The target is a Knr4/Smi1-like domain-containing protein from Actinomycetes.

Target sequence: MTDIDDLVQRVAVRAASDSGDLPAPVDDARIAKAEAQLGFALHPLLARLYGEVADGGFGPDYQLLPLFGPGSGVVGEYLERRQASVAAEHPEWPEGVVPILTWGCAMYAGVDCFSEDGQVLLFEPNPYSGGSWEECWFLDAAGLAAWLETWLAGAGWFEEDAFENEDVAEPQPWDQAADRLLSSGA

Starting minibinder sequence: MERRRVFFYAIRDADGRVSVVFGDDEDELYREYLAPFPVRVLIRQVVEVDSDEEAERYARLLLHRARR

Predicted structure:
């Protein structure tokens, strides 16, 4: 069993423990349909979460979005934000970053499917005051695997007791944001 | 769930401790937590939230940001 295989299994155990009513995992055909609509492949680990654990409904707080809905889902939310970004003078959402989870307060966790390790980003729009959106983008974890390990360990900035623990890693400004937003615009 | 505007203040007290206070009424929040104490406001933010849990999570994020 690889380290990633073990991680996926531990995520599945935690998901089942947290919820008695997980959605069924997504079959390969529906994952392929999602990727066709997105225009790129999901990061491999993200695809495994949907295909092997559940169609959303697990993870921190409001939990991962389903791929298709009800509502927008991952695909619909991504496409809506991309359409707005392509049309805008100041794009807010880069290509390749799929929203996987809402934190509320208009914030999202996003997985960068163009990165090798599936870096996890925080979109925090509340300080926005016009101009470039780059300051609204933060790096939450250098990889999706690390983000999941943090969640499983109860060590995330989003945990209720996080401010009492100085070891909690906080999201840092995403240094790629300016380039990624510009290259993703019109 | 009812969406509402919540006002957040990250503040530093005289001992150098950083904390976040928040509430639905900015004038009341100021009178209760800011005006009577020698505090410095580091961040002020207004956020639309759908629950107390969302507000508490946002406060924790602001706390980490203010300590930076």
């Amino acid at each position: 069993m690889t380290d990633i295989d073990d991680l996926v299994q531990r995520v599945a155990v935690r998901a089942a423990s947290d919820s008695g009513d997980l959605p069924a995992p997504v079959d390969d055909a529906r994952i392929a349909k999602a990727e066709a609509q997105l225009g790129f492949a999901l990061h491999p680990l993200l695809a495994r979460l949907y295909g092997e654990v559940a169609d959303g409904g697990f993870g921190p707080d409001y939990q991962l979005l389903p791929l298709f809905g009800p509502g927008s889902g991952v695909v619909g939310e991504y496409l809506e934000r991309r359409q707005a970004s392509v049309a805008a003078e100041h794009p807010e959402w880069p290509e390749g970053v799929v929203p996987i989870l809402t934190w509320g307060c208009a914030m999202y966790a996003g997985v960068d499917c163009f990165s090798e390790d599936g870096q996890v980003l925080l979109f925090e729009p509340n300080p926005y005051s016009g101009g470039s959106w780059e300051e609204c983008w933060f790096l939450d974890a250098a990889g999706l695997a690390a983000w999941l390990e943090t969640w499983l360990a109860g060590a995330g900035w989003f945990e209720e007791d996080a401010f009492e623990n100085e070891d909690v890693a906080e999201p840092q400004p995403w240094d790629q944001a300016a380039d990624r937003l510009l290259s993703s615009g019109a | 769930m009812e969406r509402r505007r919540v006002f957040f203040y990250a503040i530093r007290d005289a001992d150098g401790r950083v904390s976040v206070v928040f509430g639905d009424d900015e004038d009341e929040l100021y009178r209760e937590y800011l005006a009577p104490f020698p505090v410095r406001v580091l961040i002020r933010q207004v956020v639309e939230v759908d629950s107390d849990e969302e507000a508490e999570r946002y406060a924790r994020l602001l706390l980490h940001r203010a300590r930076r």

Nothing here was measured: every structure and every effect on binding is a computed prediction.

## Trial 1: Positions 48 and 57

The binder swaps E48→Y/R57→V leave predicted binding about the same. Position 48 only grazes target C105 with either residue. On helix 2, R57 forms a salt bridge with target D61 and a hydrogen bond to the backbone of target W103. Valine gives up both but meets target W157, which may compensate. The starting design remains the running best.

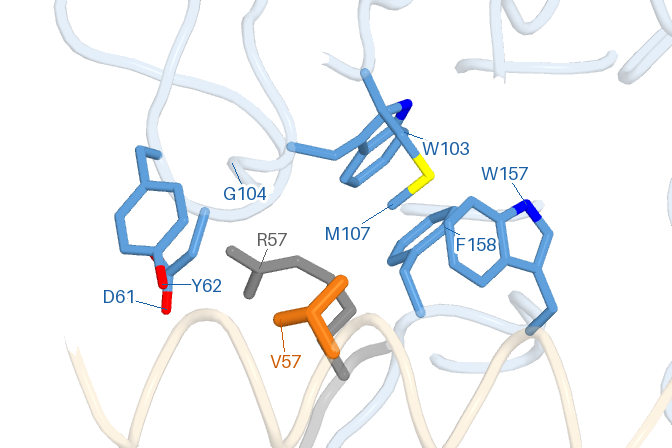
R57→V near target D61, W103 and W157, with the old side chain gray, the new one orange and target residues blue. The close-ups each come from a single predicted structure, whose polar contacts are dashed; the description keeps to bonds found in a majority of the models.

## Trial 2: Threonine at 57

R57→T also makes little difference to the modelled interaction. Like valine, threonine trades arginine's contacts for one with target W157, suggesting that the salt bridge is replaceable. The swap is not kept.

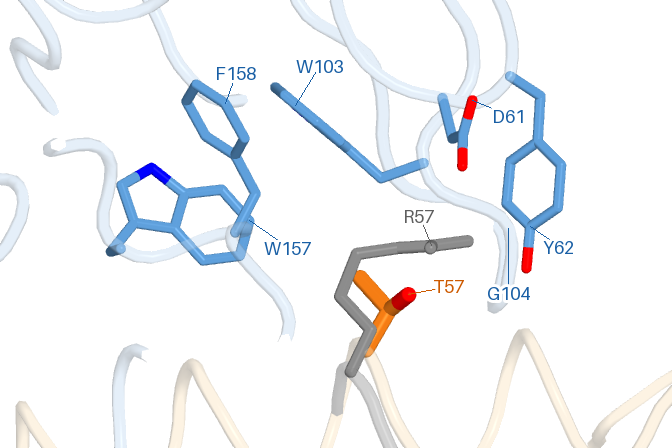
R57→T beside target D61, W103 and W157.

## Trial 3: Positions 46 and 58

V46→R/Y58→F is predicted to impair binding severely. The binder can no longer be placed reliably. Its V46 only brushes target N126, whereas Y58 lies against target C105, M107, E124 and N126 and hydrogen-bonds to E124. Losing the tyrosine hydroxyl is a plausible cause, but the two swaps cannot be separated here.

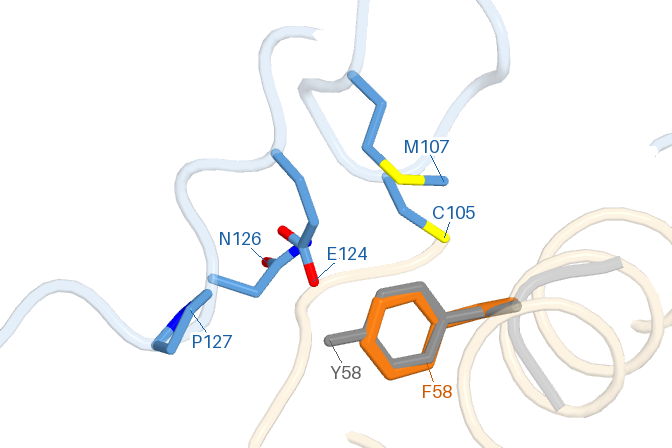
Y58→F among target C105, M107, E124 and N126.

## Trial 4: Aspartate at 57

With R57→D, the modelled interaction gets weaker. The salt bridge to target D61 gives way to neighboring negative charges. Repulsion, without the contact to target W157 that valine and threonine gain, probably explains the cost.

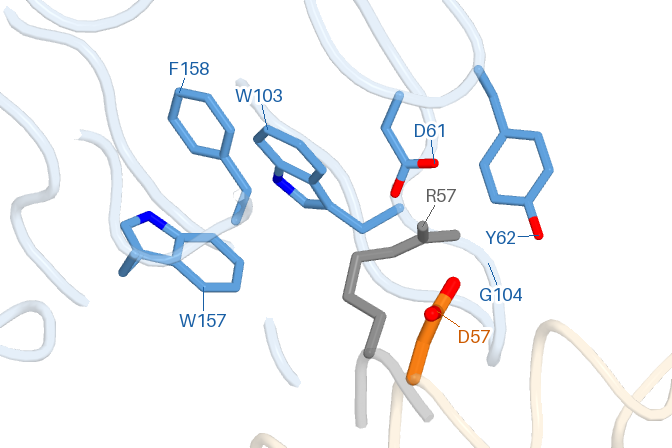
R57→D near target D61, Y62 and W103.

## Trial 5: Positions 61 and 64

L61→E/H64→R makes the modelled interaction much weaker, leaving no dependable bound structure. In the running best, binder L61 nestles among target M107, L122 and W157, while H64 touches target V168 and E170. Burying a charge in leucine's greasy site is likely costly, although the arginine may contribute.

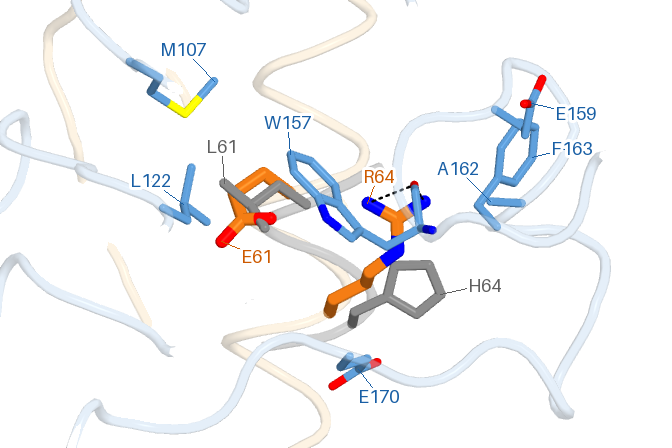
L61→E/H64→R with target M107, L122, W157 and E170.

## Trial 6: Tyrosine at 54

E54→Y is predicted to impair binding greatly. The binder's glutamate sits against target G104 and hydrogen-bonds to target Y62 and the C105 backbone. With tyrosine, the binder's placement becomes uncertain, perhaps because a bulky ring cannot reproduce that close polar fit.

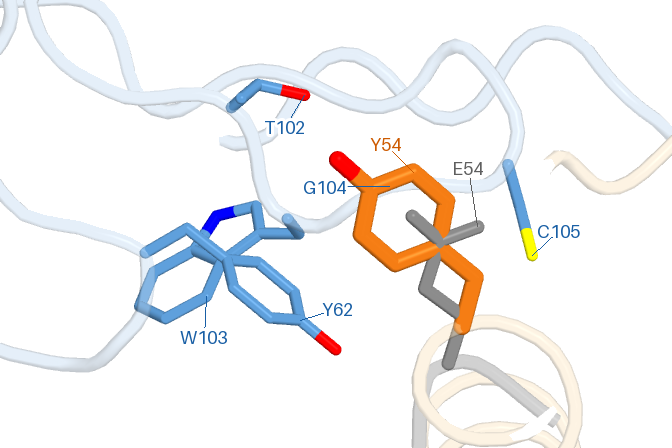
E54→Y beside target Y62, G104 and C105.

## Trial 7: Phenylalanine at 61

The modelled interaction weakens with L61→F. The ring keeps leucine's contacts with target L122 and W157 and reaches E124 and F138, but loses M107. Binder R68 also loses its hydrogen bond to the target P171 backbone. Shape seems to matter here as well as hydrophobicity.

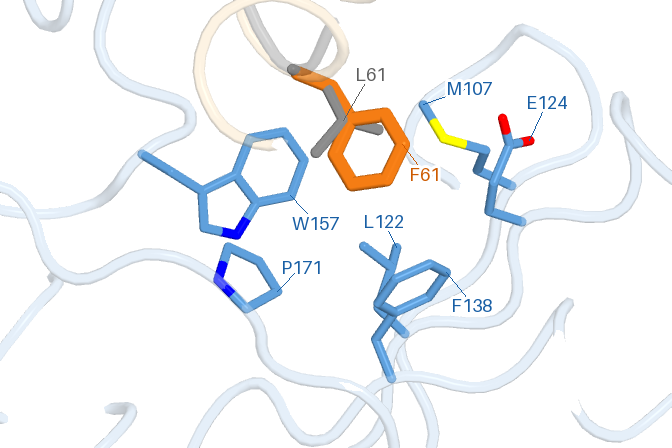
L61→F among target M107, L122, F138 and W157.

## Trial 8: Histidine at 60

R60→H leaves predicted binding essentially unchanged and is not carried forward. Histidine stays against target F163 but drops arginine's contact with E160 and its hydrogen bonds to the target backbone at F158 and E159. Those bonds appear dispensable.

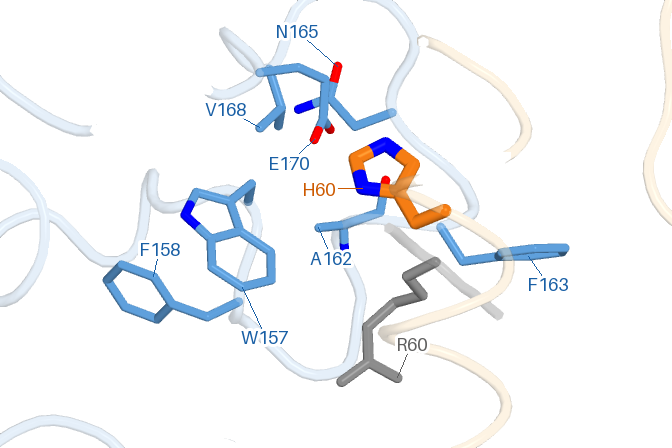
R60→H near target F158, A162 and F163.

## Trial 9: Histidine at 54

E54→H weakens the modelled interaction sharply. Histidine preserves the contacts with target Y62 and G104, including the hydrogen bond to Y62, but not the bond to the C105 backbone. The salt bridge from binder R57 to target D61 also disappears. This points to the backbone bond as an important part of glutamate's job.

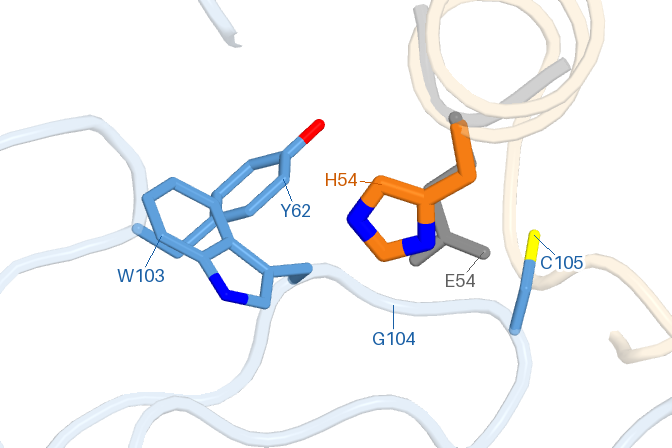
E54→H with target Y62, G104 and C105.

## Trial 10: Proline at 60

R60→P is predicted to impair binding heavily. Proline still touches target F163, as the tolerated histidine does, so the likelier problem is its tendency to distort a helix. Consistent with that, losses spread: binder V49 leaves target C105, E54 loses its hydrogen bond to target Y62, and R57 its salt bridge to target D61.

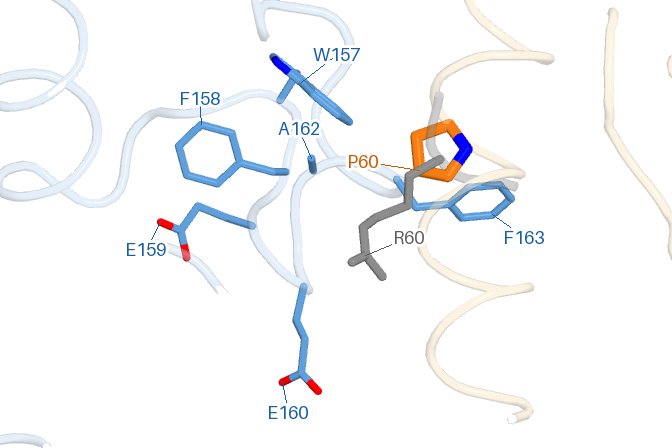
R60→P beside target F158, E159 and F163.

## Trial 11: Positions 47 and 58

With V47→R/Y58→F, the modelled interaction gets far weaker, and no trustworthy arrangement of the complex emerges. Binder V47, on strand 3, normally shares target C105 and N126 with Y58. The pair adds a long, charged side chain to this patch and removes the hydroxyl that bonds to target E124. Either could be responsible.

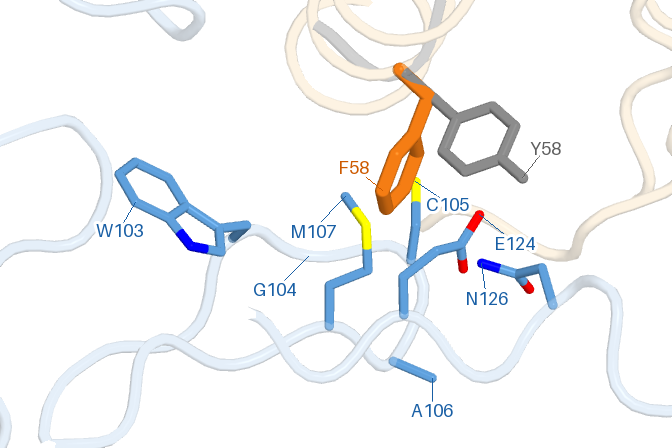
Y58→F overlaid on the earlier design's pose, near target C105, M107, E124 and N126.

## Trial 12: Methionine at 57

R57→M is predicted to improve binding. Methionine gives up the salt bridge but still touches target D61 and W103, and adds W157 and F158. Its flexible, nonpolar chain seems to fill this aromatic patch better than valine or threonine, which reach only W157.

Nearby, binder E53 no longer sits close to the like charge of target D61. Both E53 and E54 gain backbone hydrogen bonds with target Y62, replacing E54's earlier contacts with that residue. This design becomes the running best.

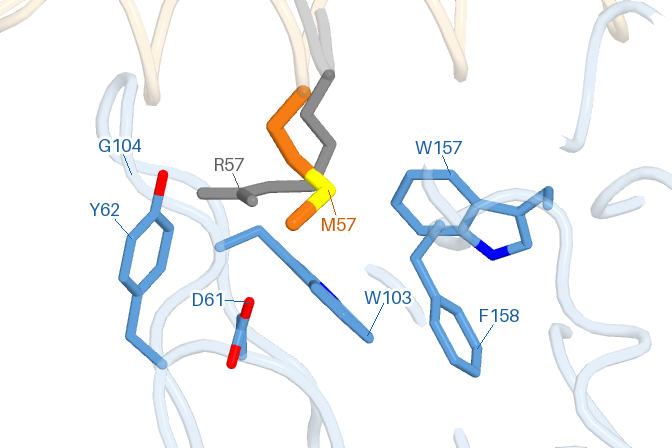
R57→M among target D61, W103, W157 and F158.

## Trial 13: Positions 53 and 65

E53→F/R65→Y makes the modelled interaction much weaker than in the new running best. Phenylalanine touches target D61 and Y62 but lacks the backbone hydrogen bond to Y62. Binder R65 now rests on target F138, and tyrosine keeps that contact while adding target E170. Meanwhile, binder Q45 loses its bond to the target N126 backbone, and M57 leaves target D61. The rings may shift the binder, though neither can be blamed alone.

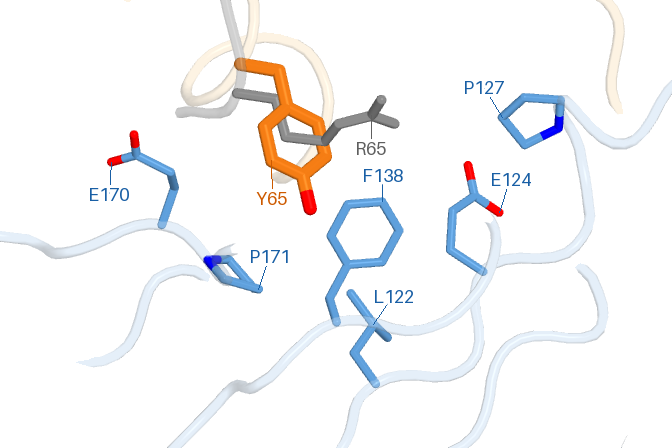
R65→Y near target E124, F138 and E170.

## Trial 14: Histidine at 58

Y58→H is predicted to impair binding substantially. The smaller ring retains target M107 and N126 but loses C105 and E124, hydrogen bond included. Binder Q45 also lets go of target N126 and P127. Tyrosine's reach and hydroxyl probably help hold this region together.

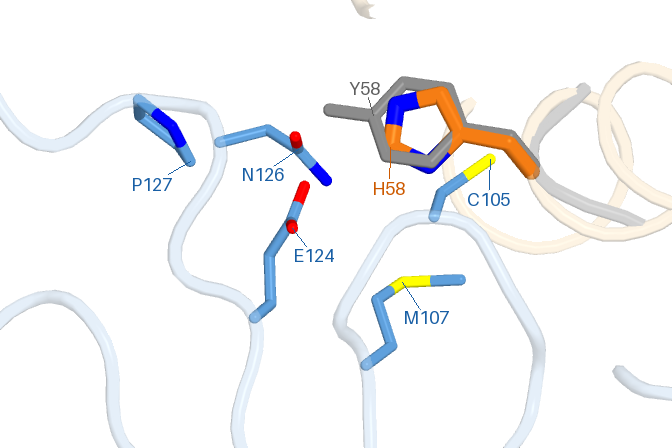
Y58→H with target C105, M107, E124 and N126.

## Trial 15: Leucine at 54

The modelled interaction gets far weaker with E54→L. Leucine still touches target G104, but the hydrogen bonds with Y62 and C105 vanish, and binder M57 loses target D61 and F158. Tyrosine, histidine and leucine all fare poorly here, suggesting that the target's C105 backbone favors a carboxylate partner.

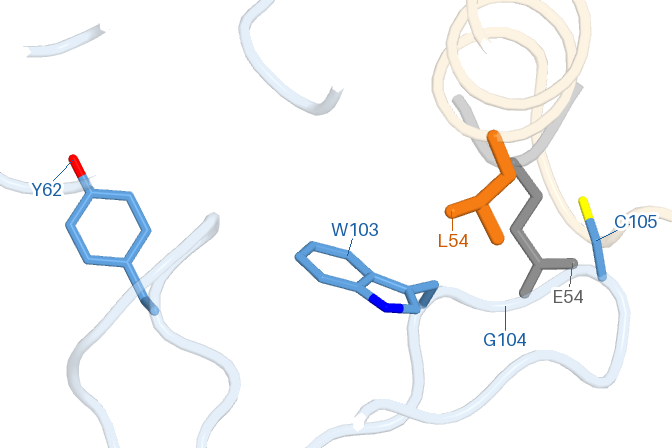
E54→L beside target Y62, G104 and C105.

## Trial 16: Positions 63 and 65

With L63→F/R65→M, the modelled interaction gets stronger, and both swaps join M57 in the running best. The partners stay the same: target F163 for position 63 and target F138 for position 65. Some polar contacts even disappear, including binder R68's salt bridge to target E170, so the contacts alone do not explain the gain. A better nonpolar fit against either target ring is possible, but neither swap is tested alone.

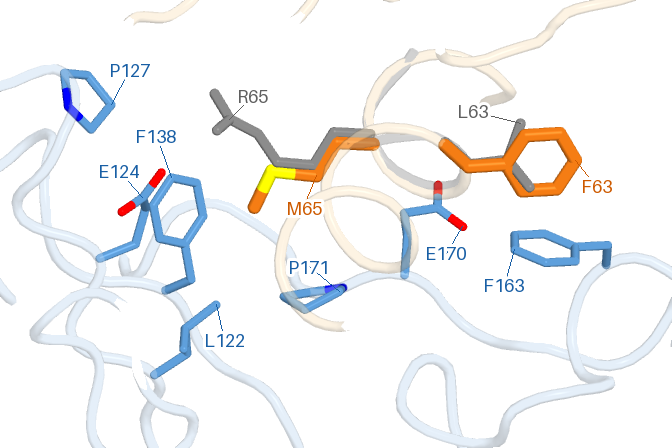
L63→F/R65→M with target F138, F163 and E170.

## Trial 17: Arginine at 47

V47→R on its own is predicted to impair binding severely. Arginine gains a hydrogen bond to target N126 but loses valine's contact with C105. Binder Q45 also leaves N126, and Y58 sits less snugly against target E124. A compact, nonpolar residue seems to suit this spot. This swap could account for trial 11, so the cost of Y58→F itself remains unknown.

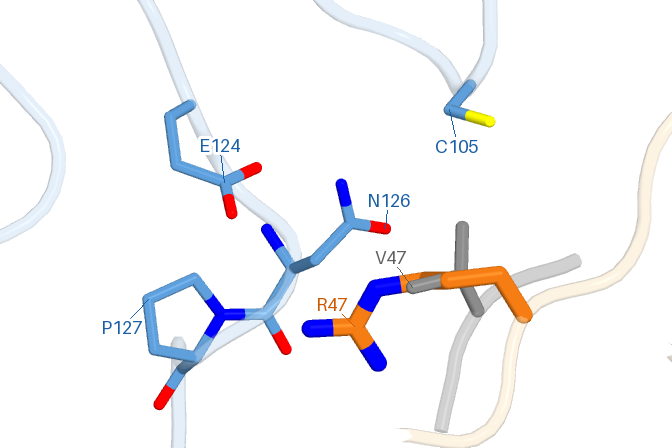
V47→R near target C105, E124 and N126.

## Trial 18: Serine at 45

Q45→S weakens the modelled interaction. Glutamine reaches from strand 3 to target N126, while serine, probably too short, makes no lasting contact with the target. The running best keeps Q45.

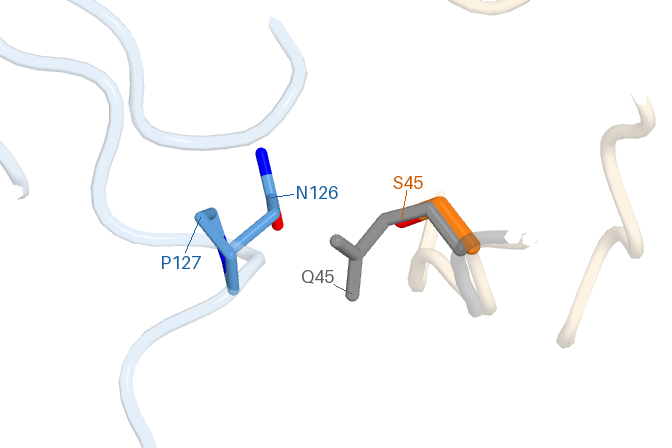
Q45→S beside target N126 and P127.

## What this target wants

The best design overall comes from trial 16 and carries R57→M/L63→F/R65→M. It is predicted to bind far better than the starting design, with a confidently modelled interface.

Final sequence: MERRRVFFYAIRDADGRVSVVFGDDEDELYREYLAPFPVRVLIRQVVEVDSDEEAEMYARLLFHMARR

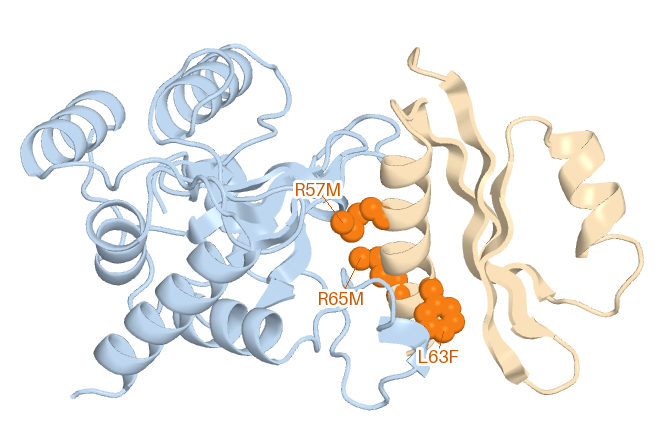
The final complex, with the target pale blue, the binder pale orange and the side chains changed by R57→M/L63→F/R65→M as orange spheres.

The predictions favor a largely nonpolar face on binder helix 2. Methionine at 57 spans target W103, W157 and F158, and leucine at 61 fits among target M107, L122 and W157. Phenylalanine at 63 and methionine at 65, supported only as a pair, meet target F163 and F138.

They also favor keeping two polar anchors: binder E54 for the target C105 backbone and binder Y58 for target E124. On strand 3, a compact V47 and a longer Q45 suit the surface around target N126. Position 60 is more forgiving, accepting arginine or histidine.

The models argue against a negative charge at 57, proline at 60, phenylalanine at 61, arginine at 47, serine at 45 and replacing either anchor. Glutamate at 61 and aromatic rings at 53 and 65 also look risky, though they appear only in paired swaps. Overall, the predicted preference is for well-fitted nonpolar side chains around those anchors, even at the price of a salt bridge.